# A minibinder for the DUF1801 domain-containing protein

The target is the DUF1801 domain-containing protein from Actinomycetes.

Target sequence: MPYPKRDNPDDYFDRLEPHQRPHLDQLRAISNEYVDRVSEELRWNQPAYIADGTQWMLQAFKNHCSLRFTPAFFESWQQTVANAGYEHGAGFLKIRYDQEVPADLCRQLIDAKLSDAKLSE

Starting binder sequence: SRAEIRRRNREALRRVDEKFTRLIARLEERVLREGFSDEEEERLSSALIAAIQRQRAEIKRYYEALLQ

Computed backbone of the complex, before any changes:
């Protein structure tokens, strides 16, 4: 394997580049506020938050990070994310490293996801 | 037995997860080597995650049907 497989979530965050670390550490801290309802695991070599299936994931890219859900869940949130000044894809919030992490918005998204029994995966 | 069905379900899901872990790692290597834009990398990652999720859902449906 060209890249070492990450052994656990701590290993993932330990390997972040310095410019990524503050944002990903903050998203991890927000996600860990929910440990009574989800477990933090690696899925597909990335941090994922698991209940009955994967509820959300964190991804780090060169110039941005993402808080990822599913398109079905996230569709109704896309305009709210855009109005808050953040880019998005079909199923995820994008946060450039030169922007602040929108902590309250992230919590609103996670709260809504955990309340949506239909979209558990 | 029901226990064997559940064991095979977990094994099948583990195999899919291992396969896609390798595919994600190969994408990461390509990105570093070839200098993909973040938008292209995220699009490809999204496609892989969607594929993973579809295969996992198919496996779960198959084994849930066997338990009925």
């Amino acid at each position: 394997m060209p890249y070492p497989k990450r052994d656990n979530p701590d290993d993932y965050f330990d390997r972040l580049e310095p410019h990524q670390r503050p944002h990903l550490d903050q998203l991890r801290a927000i996600s860990n506020e929910y440990v009574d309802r989800v477990s933090e695991e690696l899925r597909w070599n990335q941090p994922a938050y698991i209940a009955d299936g994967t509820q959300w994931m964190l991804q780090a890219f060169k110039n941005h990070c993402s808080l990822r859900f599913t398109p079905a869940f996230f569709e109704s949130w896309q305009q709210t994310v855009a109005n808050a000044g953040y880019e998005h894809g079909a199923g995820f919030l994008k946060i450039r490293y030169d922007q602040e992490v929108p902590a309250d918005l992230c919590r609103q998204l996670i709260d809504a996801k955990l309340s949506d029994a239909k979209l558990s995966e | 037995s029901r226990a064997e069905i559940r064991r095979r379900n977990r094994e099948a899901l583990r195999r899919v997860d291992e396969k896609f872990t390798r595919l994600i790692a190969r994408l990461e290597e390509r990105v570093l080597r070839e200098g993909f834009s973040d938008e292209e990398e995220e699009r490809l990652s999204s496609a892989l995650i969607a594929a993973i999720q579809r295969q996992r859902a198919e496996i779960k449906r198959y084994y849930e049907a066997l338990l009925q």

All structures and changes in binding described here are computed predictions, and none has been measured.

## Helix 1 and the target's loops

The first variant combines D17->L and I24->W, and is predicted to bind far more weakly than the starting design. Both original residues rest against target W44, and D17 also hydrogen-bonds to it. Leucine cannot make that side-chain bond, and tryptophan may crowd the site, but the variant has no reliable pose in which to check either explanation.

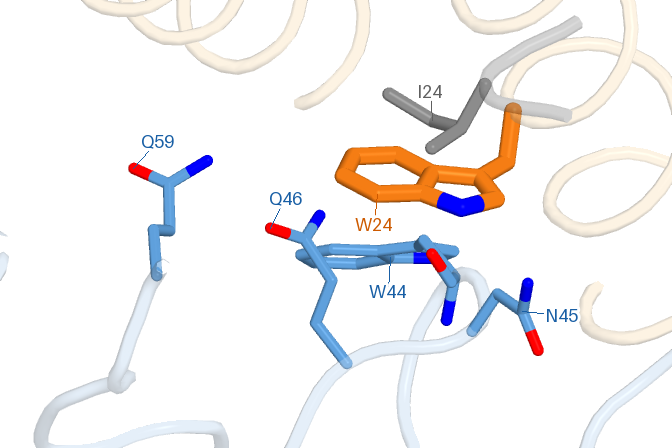
I24->W is shown with the variant laid onto the earlier design's pose, the old side chain in gray, the new one in orange, and target W44, N45, Q46 and Q59 in blue. Here and below, any dashes link polar atoms that lie close in one sampled model; only those that persist from model to model count as bonds in the text.

With L32->N and R56->E, the modelled interaction gets weaker. Binder L32 lies against target Y3, whereas the polar asparagine only grazes target M1. On helix 2, glutamate removes a positive charge close to target R43 but forms no salt bridge with it. Several helix 1 contacts also disappear, including the salt bridge from binder E28 to target R6, and these losses may outweigh any relief of repulsion.

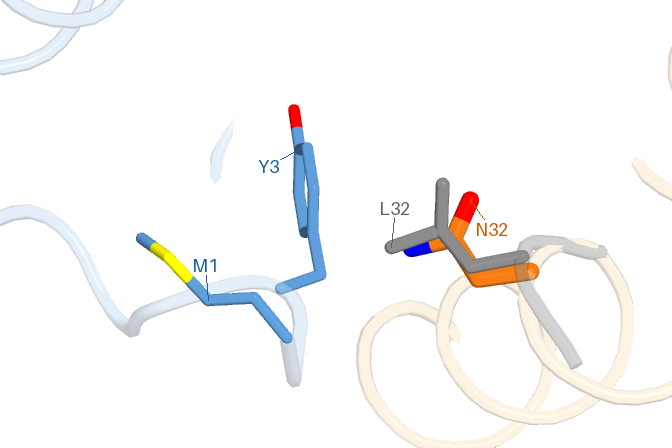
L32->N is shown beside target M1 and Y3.

Pairing L32->R with D38->N gives a large predicted loss, and the binder cannot be placed with confidence. In the starting design, D38 on helix 2 hydrogen-bonds to the backbone of target K62, N63 and H64, and to the H64 side chain. A carboxylate suits such a cluster of donors, and neutral asparagine may be a poor substitute. Replacing the leucine beside target Y3 with a charged residue could also contribute.

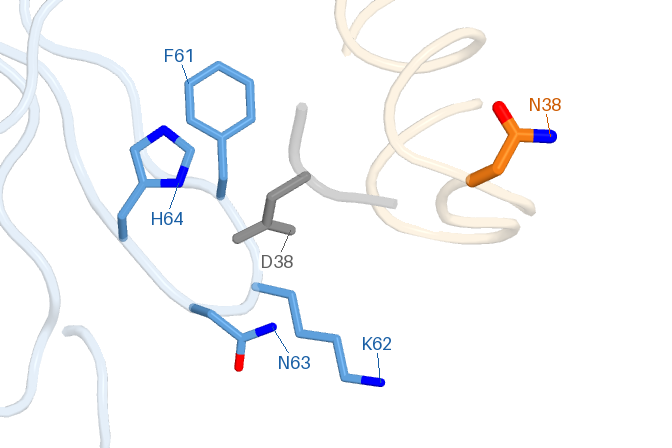
D38->N is shown with target F61, K62, N63 and H64, the variant laid onto the earlier design's pose.

The variant carrying I24->M and Q53->E outperforms the starting design in silico. Binder M24 keeps the contact with target W44 and also reaches target Q46, plausibly because methionine is longer and more flexible than isoleucine. Binder E53 has less contact with W44 than the glutamine it replaces, while binder E29 gains a contact with target P4. The two mutations cannot be credited separately, and both pass into the best design so far.

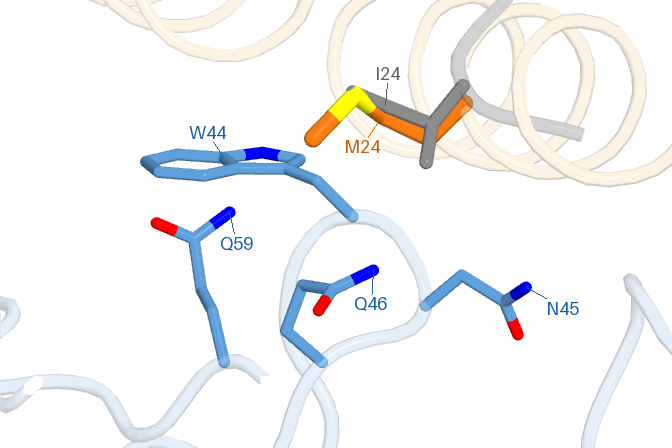
I24->M is shown among target W44, N45, Q46 and Q59.

## Around target W44 and Q59

Adding L32->F and I49->V makes the modelled interaction much weaker and leaves the pose uncertain. In the best design so far, L32 has no steady target partner, while I49 sits against target W44 and R68. Valine is one carbon smaller and may fill that space poorly, although the bulky phenylalanine could impose a cost of its own.

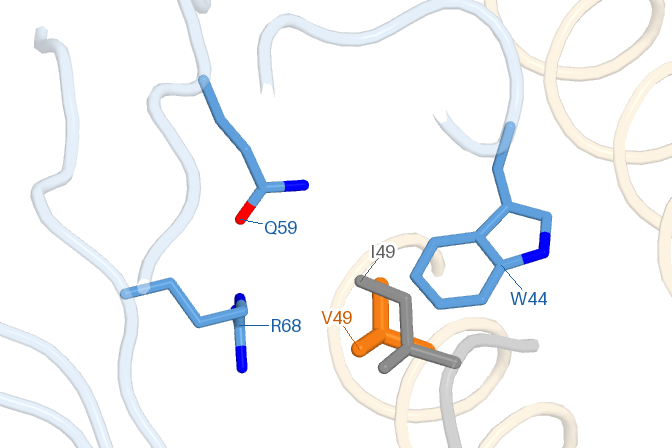
I49->V is shown with target W44, Q59 and R68.

F20->Y together with T21->V brings a predicted loss. Either ring at binder position 20 touches target W44, while position 21 trades target N45 for K5 and W44. Elsewhere, binder D17 no longer packs against W44, and binder E29 loses target P4. Adding one hydroxyl group and replacing another with a methyl may be enough to shift how helix 1 sits.

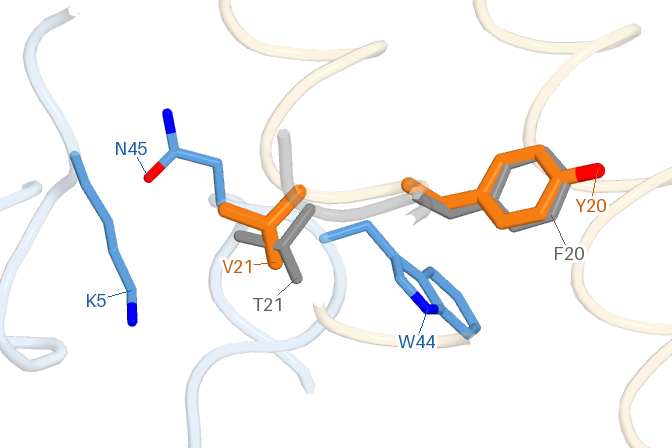
T21->V and F20->Y are shown near target K5, W44 and N45.

A variant with A25->G and S45->N underperforms the best design so far in silico. Binder A25 touches target K5, a contact that glycine gives up. The new asparagine keeps the serine's hydrogen bond to target Q59 and reaches target F61, but binder D38 loses both its F61 contact and its bond to the backbone of target H64. Glycine is a plausible cause of the loss, since it removes packing surface and tends to destabilize helices.

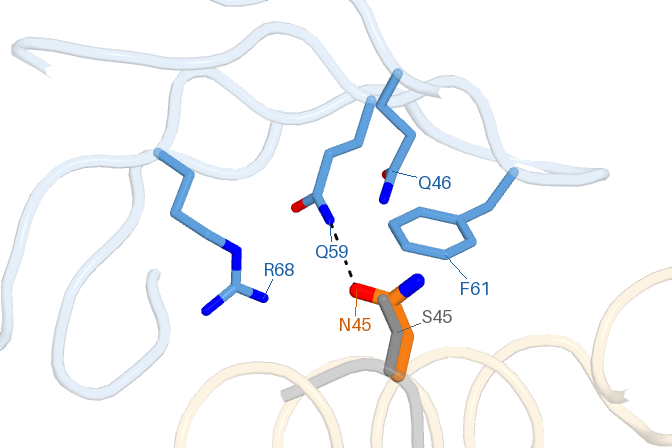
S45->N is shown with target Q46, Q59, F61 and R68.

## The target's N-terminal loop

With R22->E and V31->A, the binder is predicted to bind more tightly. Binder R22 has no steady partner, whereas E22 hydrogen-bonds to target Y3 and forms a salt bridge with target K5. Position 31 makes no lasting target contact before or after. Placing a negative charge near the lysine is therefore the likelier source of the gain, though it is not tested alone. Both mutations join the best design so far.

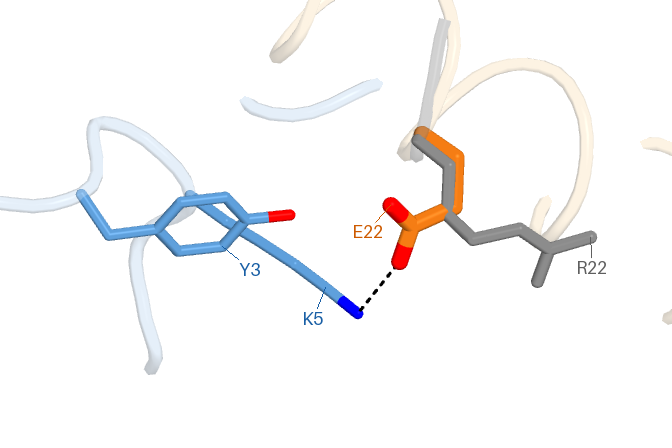
R22->E is shown beside target Y3 and K5.

## The patches at target F61 and W44

Combining F20->W with E42->R weakens the modelled interaction. Binder E42 hydrogen-bonds to target H64 and S66 and pairs with the charge of target K94. Arginine retains the packing against target F61, H64 and F92 but loses those polar bonds, and may be repelled by the lysine. Binder W20 makes fuller contact with target W44, yet helix 1 contacts rearrange and binder E22 loses its bond to target Y3. Either mutation could be responsible.

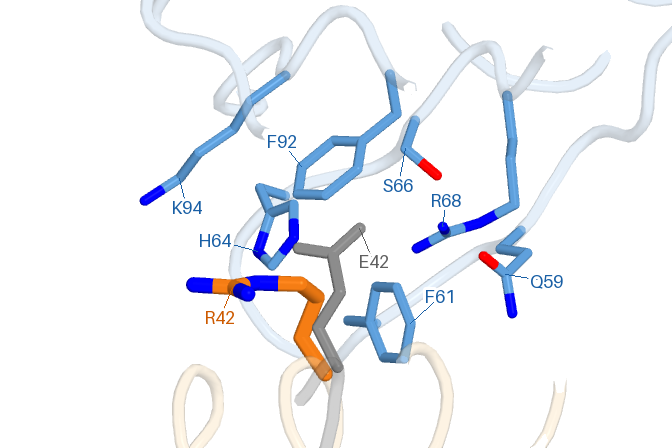
E42->R is shown among target Q59, F61, H64, S66, R68, F92 and K94.

E41->Y and E42->S produce a large predicted loss. Tyrosine touches target F61, as binder E41 does. The short serine also keeps F61 but gives up the glutamate's contacts with target H64, S66, F92 and K94. Poorer coverage of this patch may explain the result, although the tyrosine could carry a cost that its contacts do not reveal.

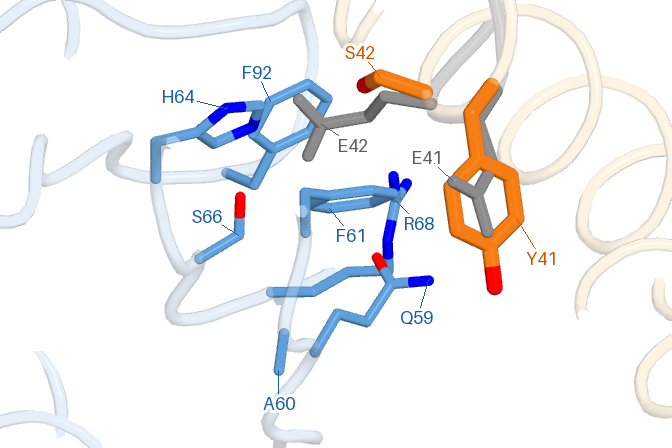
E42->S and E41->Y are shown with target Q59, A60, F61, H64, S66, R68 and F92.

The variant with E42->F and I49->Q is predicted to bind much more weakly, and no dependable pose emerges. Phenylalanine puts a large nonpolar ring where glutamate makes polar bonds, while glutamine puts an amide where isoleucine meets target W44 and R68. As with I49->V, the result is consistent with a need for isoleucine's hydrophobic bulk, but neither variant isolates that position.

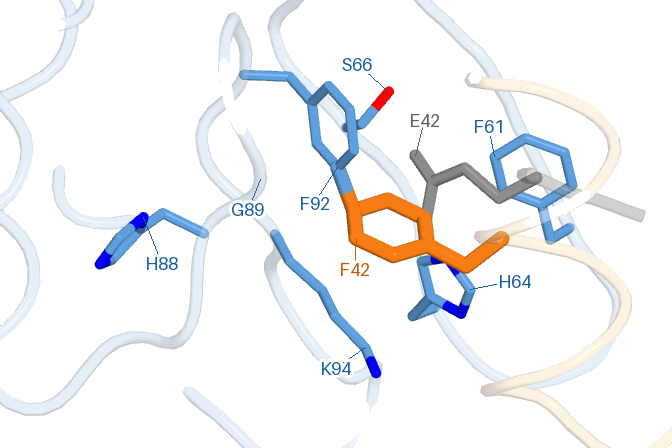
E42->F is shown with target F61, H64, S66, H88, G89, F92 and K94.

Introducing M24->L and I52->K makes the binder underperform by a wide margin in silico. Both M24 and I52 lie against target W44 in the best design so far. Branched leucine may lack methionine's reach toward target Q46, and lysine's charge may be costly to bury beside the ring. These remain conjectures because the variant's placement is unreliable.

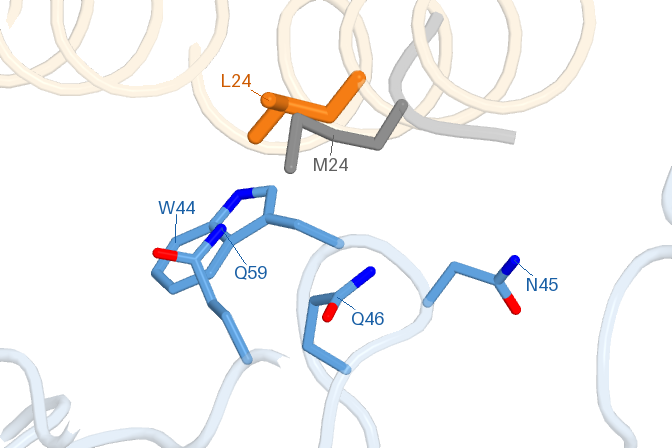
M24->L is shown among target W44, N45, Q46 and Q59.

E42->V with S45->N leaves predicted binding essentially unchanged, and the pair is not carried forward. Valine loses the glutamate's polar bonds but still meets target F61 and F92. The binder's new asparagine hydrogen-bonds to target Q46 as well as Q59 and touches F61, which may compensate. The polar bonds of binder E42 thus appear dispensable in at least this setting, where a compact side chain preserves contact with both aromatic rings.

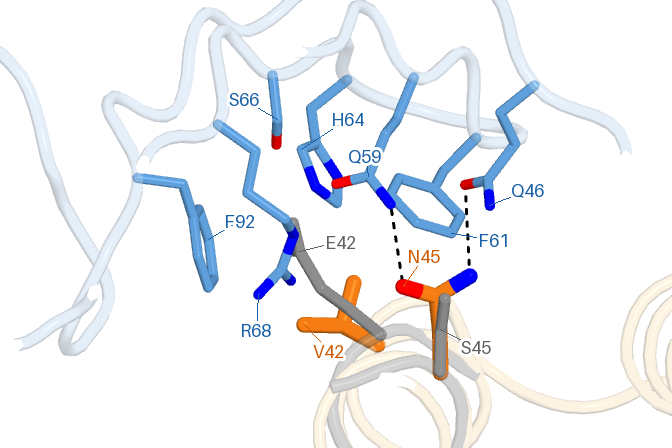
E42->V and S45->N are shown with target Q46, Q59, F61, H64, S66, R68 and F92.

## Target W44 and the flanking loops

With I52->W and E53->I, the modelled interaction gets far weaker. Binder W52 still touches target W44, while I53 loses even the glutamate's glancing contact. On the other helix, D17 loses its hydrogen bond and packing with W44, and E22 loses its bond to target Y3. The added bulk at position 52 may push helix 1 out of place.

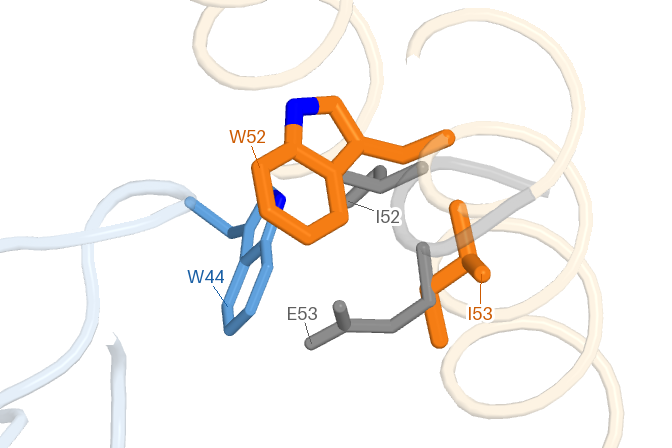
I52->W and E53->I are shown beside target W44.

E28->K paired with E41->W gives a large predicted loss. Binder E28 rests on target P4 and forms a salt bridge with target R6. Lysine keeps neither contact, as might be expected of a positive charge facing arginine, and binder T21 and E22 lose interactions too. Binder W41 still touches target F61, but both variants with an aromatic residue there fare poorly, so the charge reversal may not be the only cause.

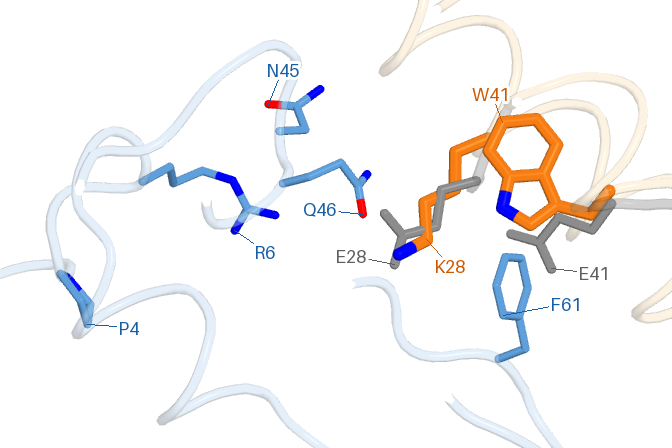
E28->K and E41->W are shown with target P4, R6, N45, Q46 and F61.

A51->R and I52->A yield a predicted gain, and both are kept. Binder position 51 has no steady target partner in either form, while alanine at 52 still touches target W44. Binder F20 and E53 now pack against W44 too, and binder D17 gains a salt bridge with target R43. The smaller side chain may let its neighbours settle around the ring, though an indirect contribution from R51 cannot be excluded.

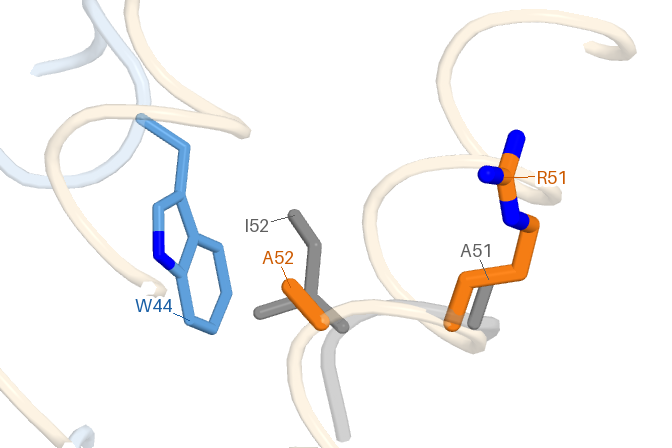
I52->A and A51->R are shown beside target W44.

## The interface as a whole

The best design overall carries R22->E, I24->M, V31->A, A51->R, I52->A and Q53->E, and is predicted to bind far more tightly than the starting design.

Final binder sequence: SRAEIRRRNREALRRVDEKFTELMARLEERALREGFSDEEEERLSSALIARAERQRAEIKRYYEALLQ

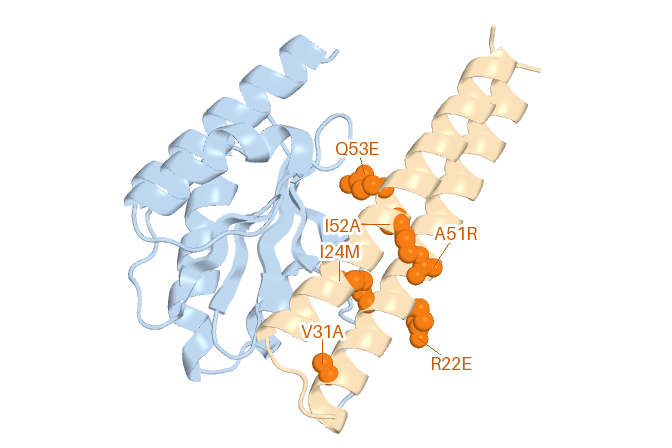
The whole final complex is shown with the target in pale blue, the binder in pale orange, and the side chains that differ from the start as orange spheres.

The predictions favor a binder that surrounds target W44 without crowding it. In the confidently modelled final complex, binder D17, F20, T21, M24, I49, A52, E53 and R56 all touch this residue. The favored combination has hydrogen-bonding side chains at 17 and 21, phenylalanine at 20, flexible methionine at 24, hydrophobic isoleucine at 49 and a small residue at 52.

Along the target's N-terminal loop, the predictions favor acidic residues at binder positions 22 and 28, opposite target K5 and R6, with alanine between them at 25. On helix 2, they favor aspartate at 38 for the target backbone from K62 to H64, and glutamate at 41 beside target F61. Binder position 42 suits a side chain that reaches target F61 and F92, either glutamate or, alongside asparagine at 45, valine. Small polar residues at binder positions 45 and 46 supply hydrogen bonds to target Q59 and R68.

The predictions argue against larger rings at binder position 20, tryptophan at 24 or 52, aromatics at 41 or 42, positive charges at 28, 42 or 52, and glycine at 25. Variants that replace D17, L32, D38 or I49 also underperform in silico, as do those with leucine at 24 or serine at 42. Because every variant changes two residues at once, each preference for a single position remains an inference.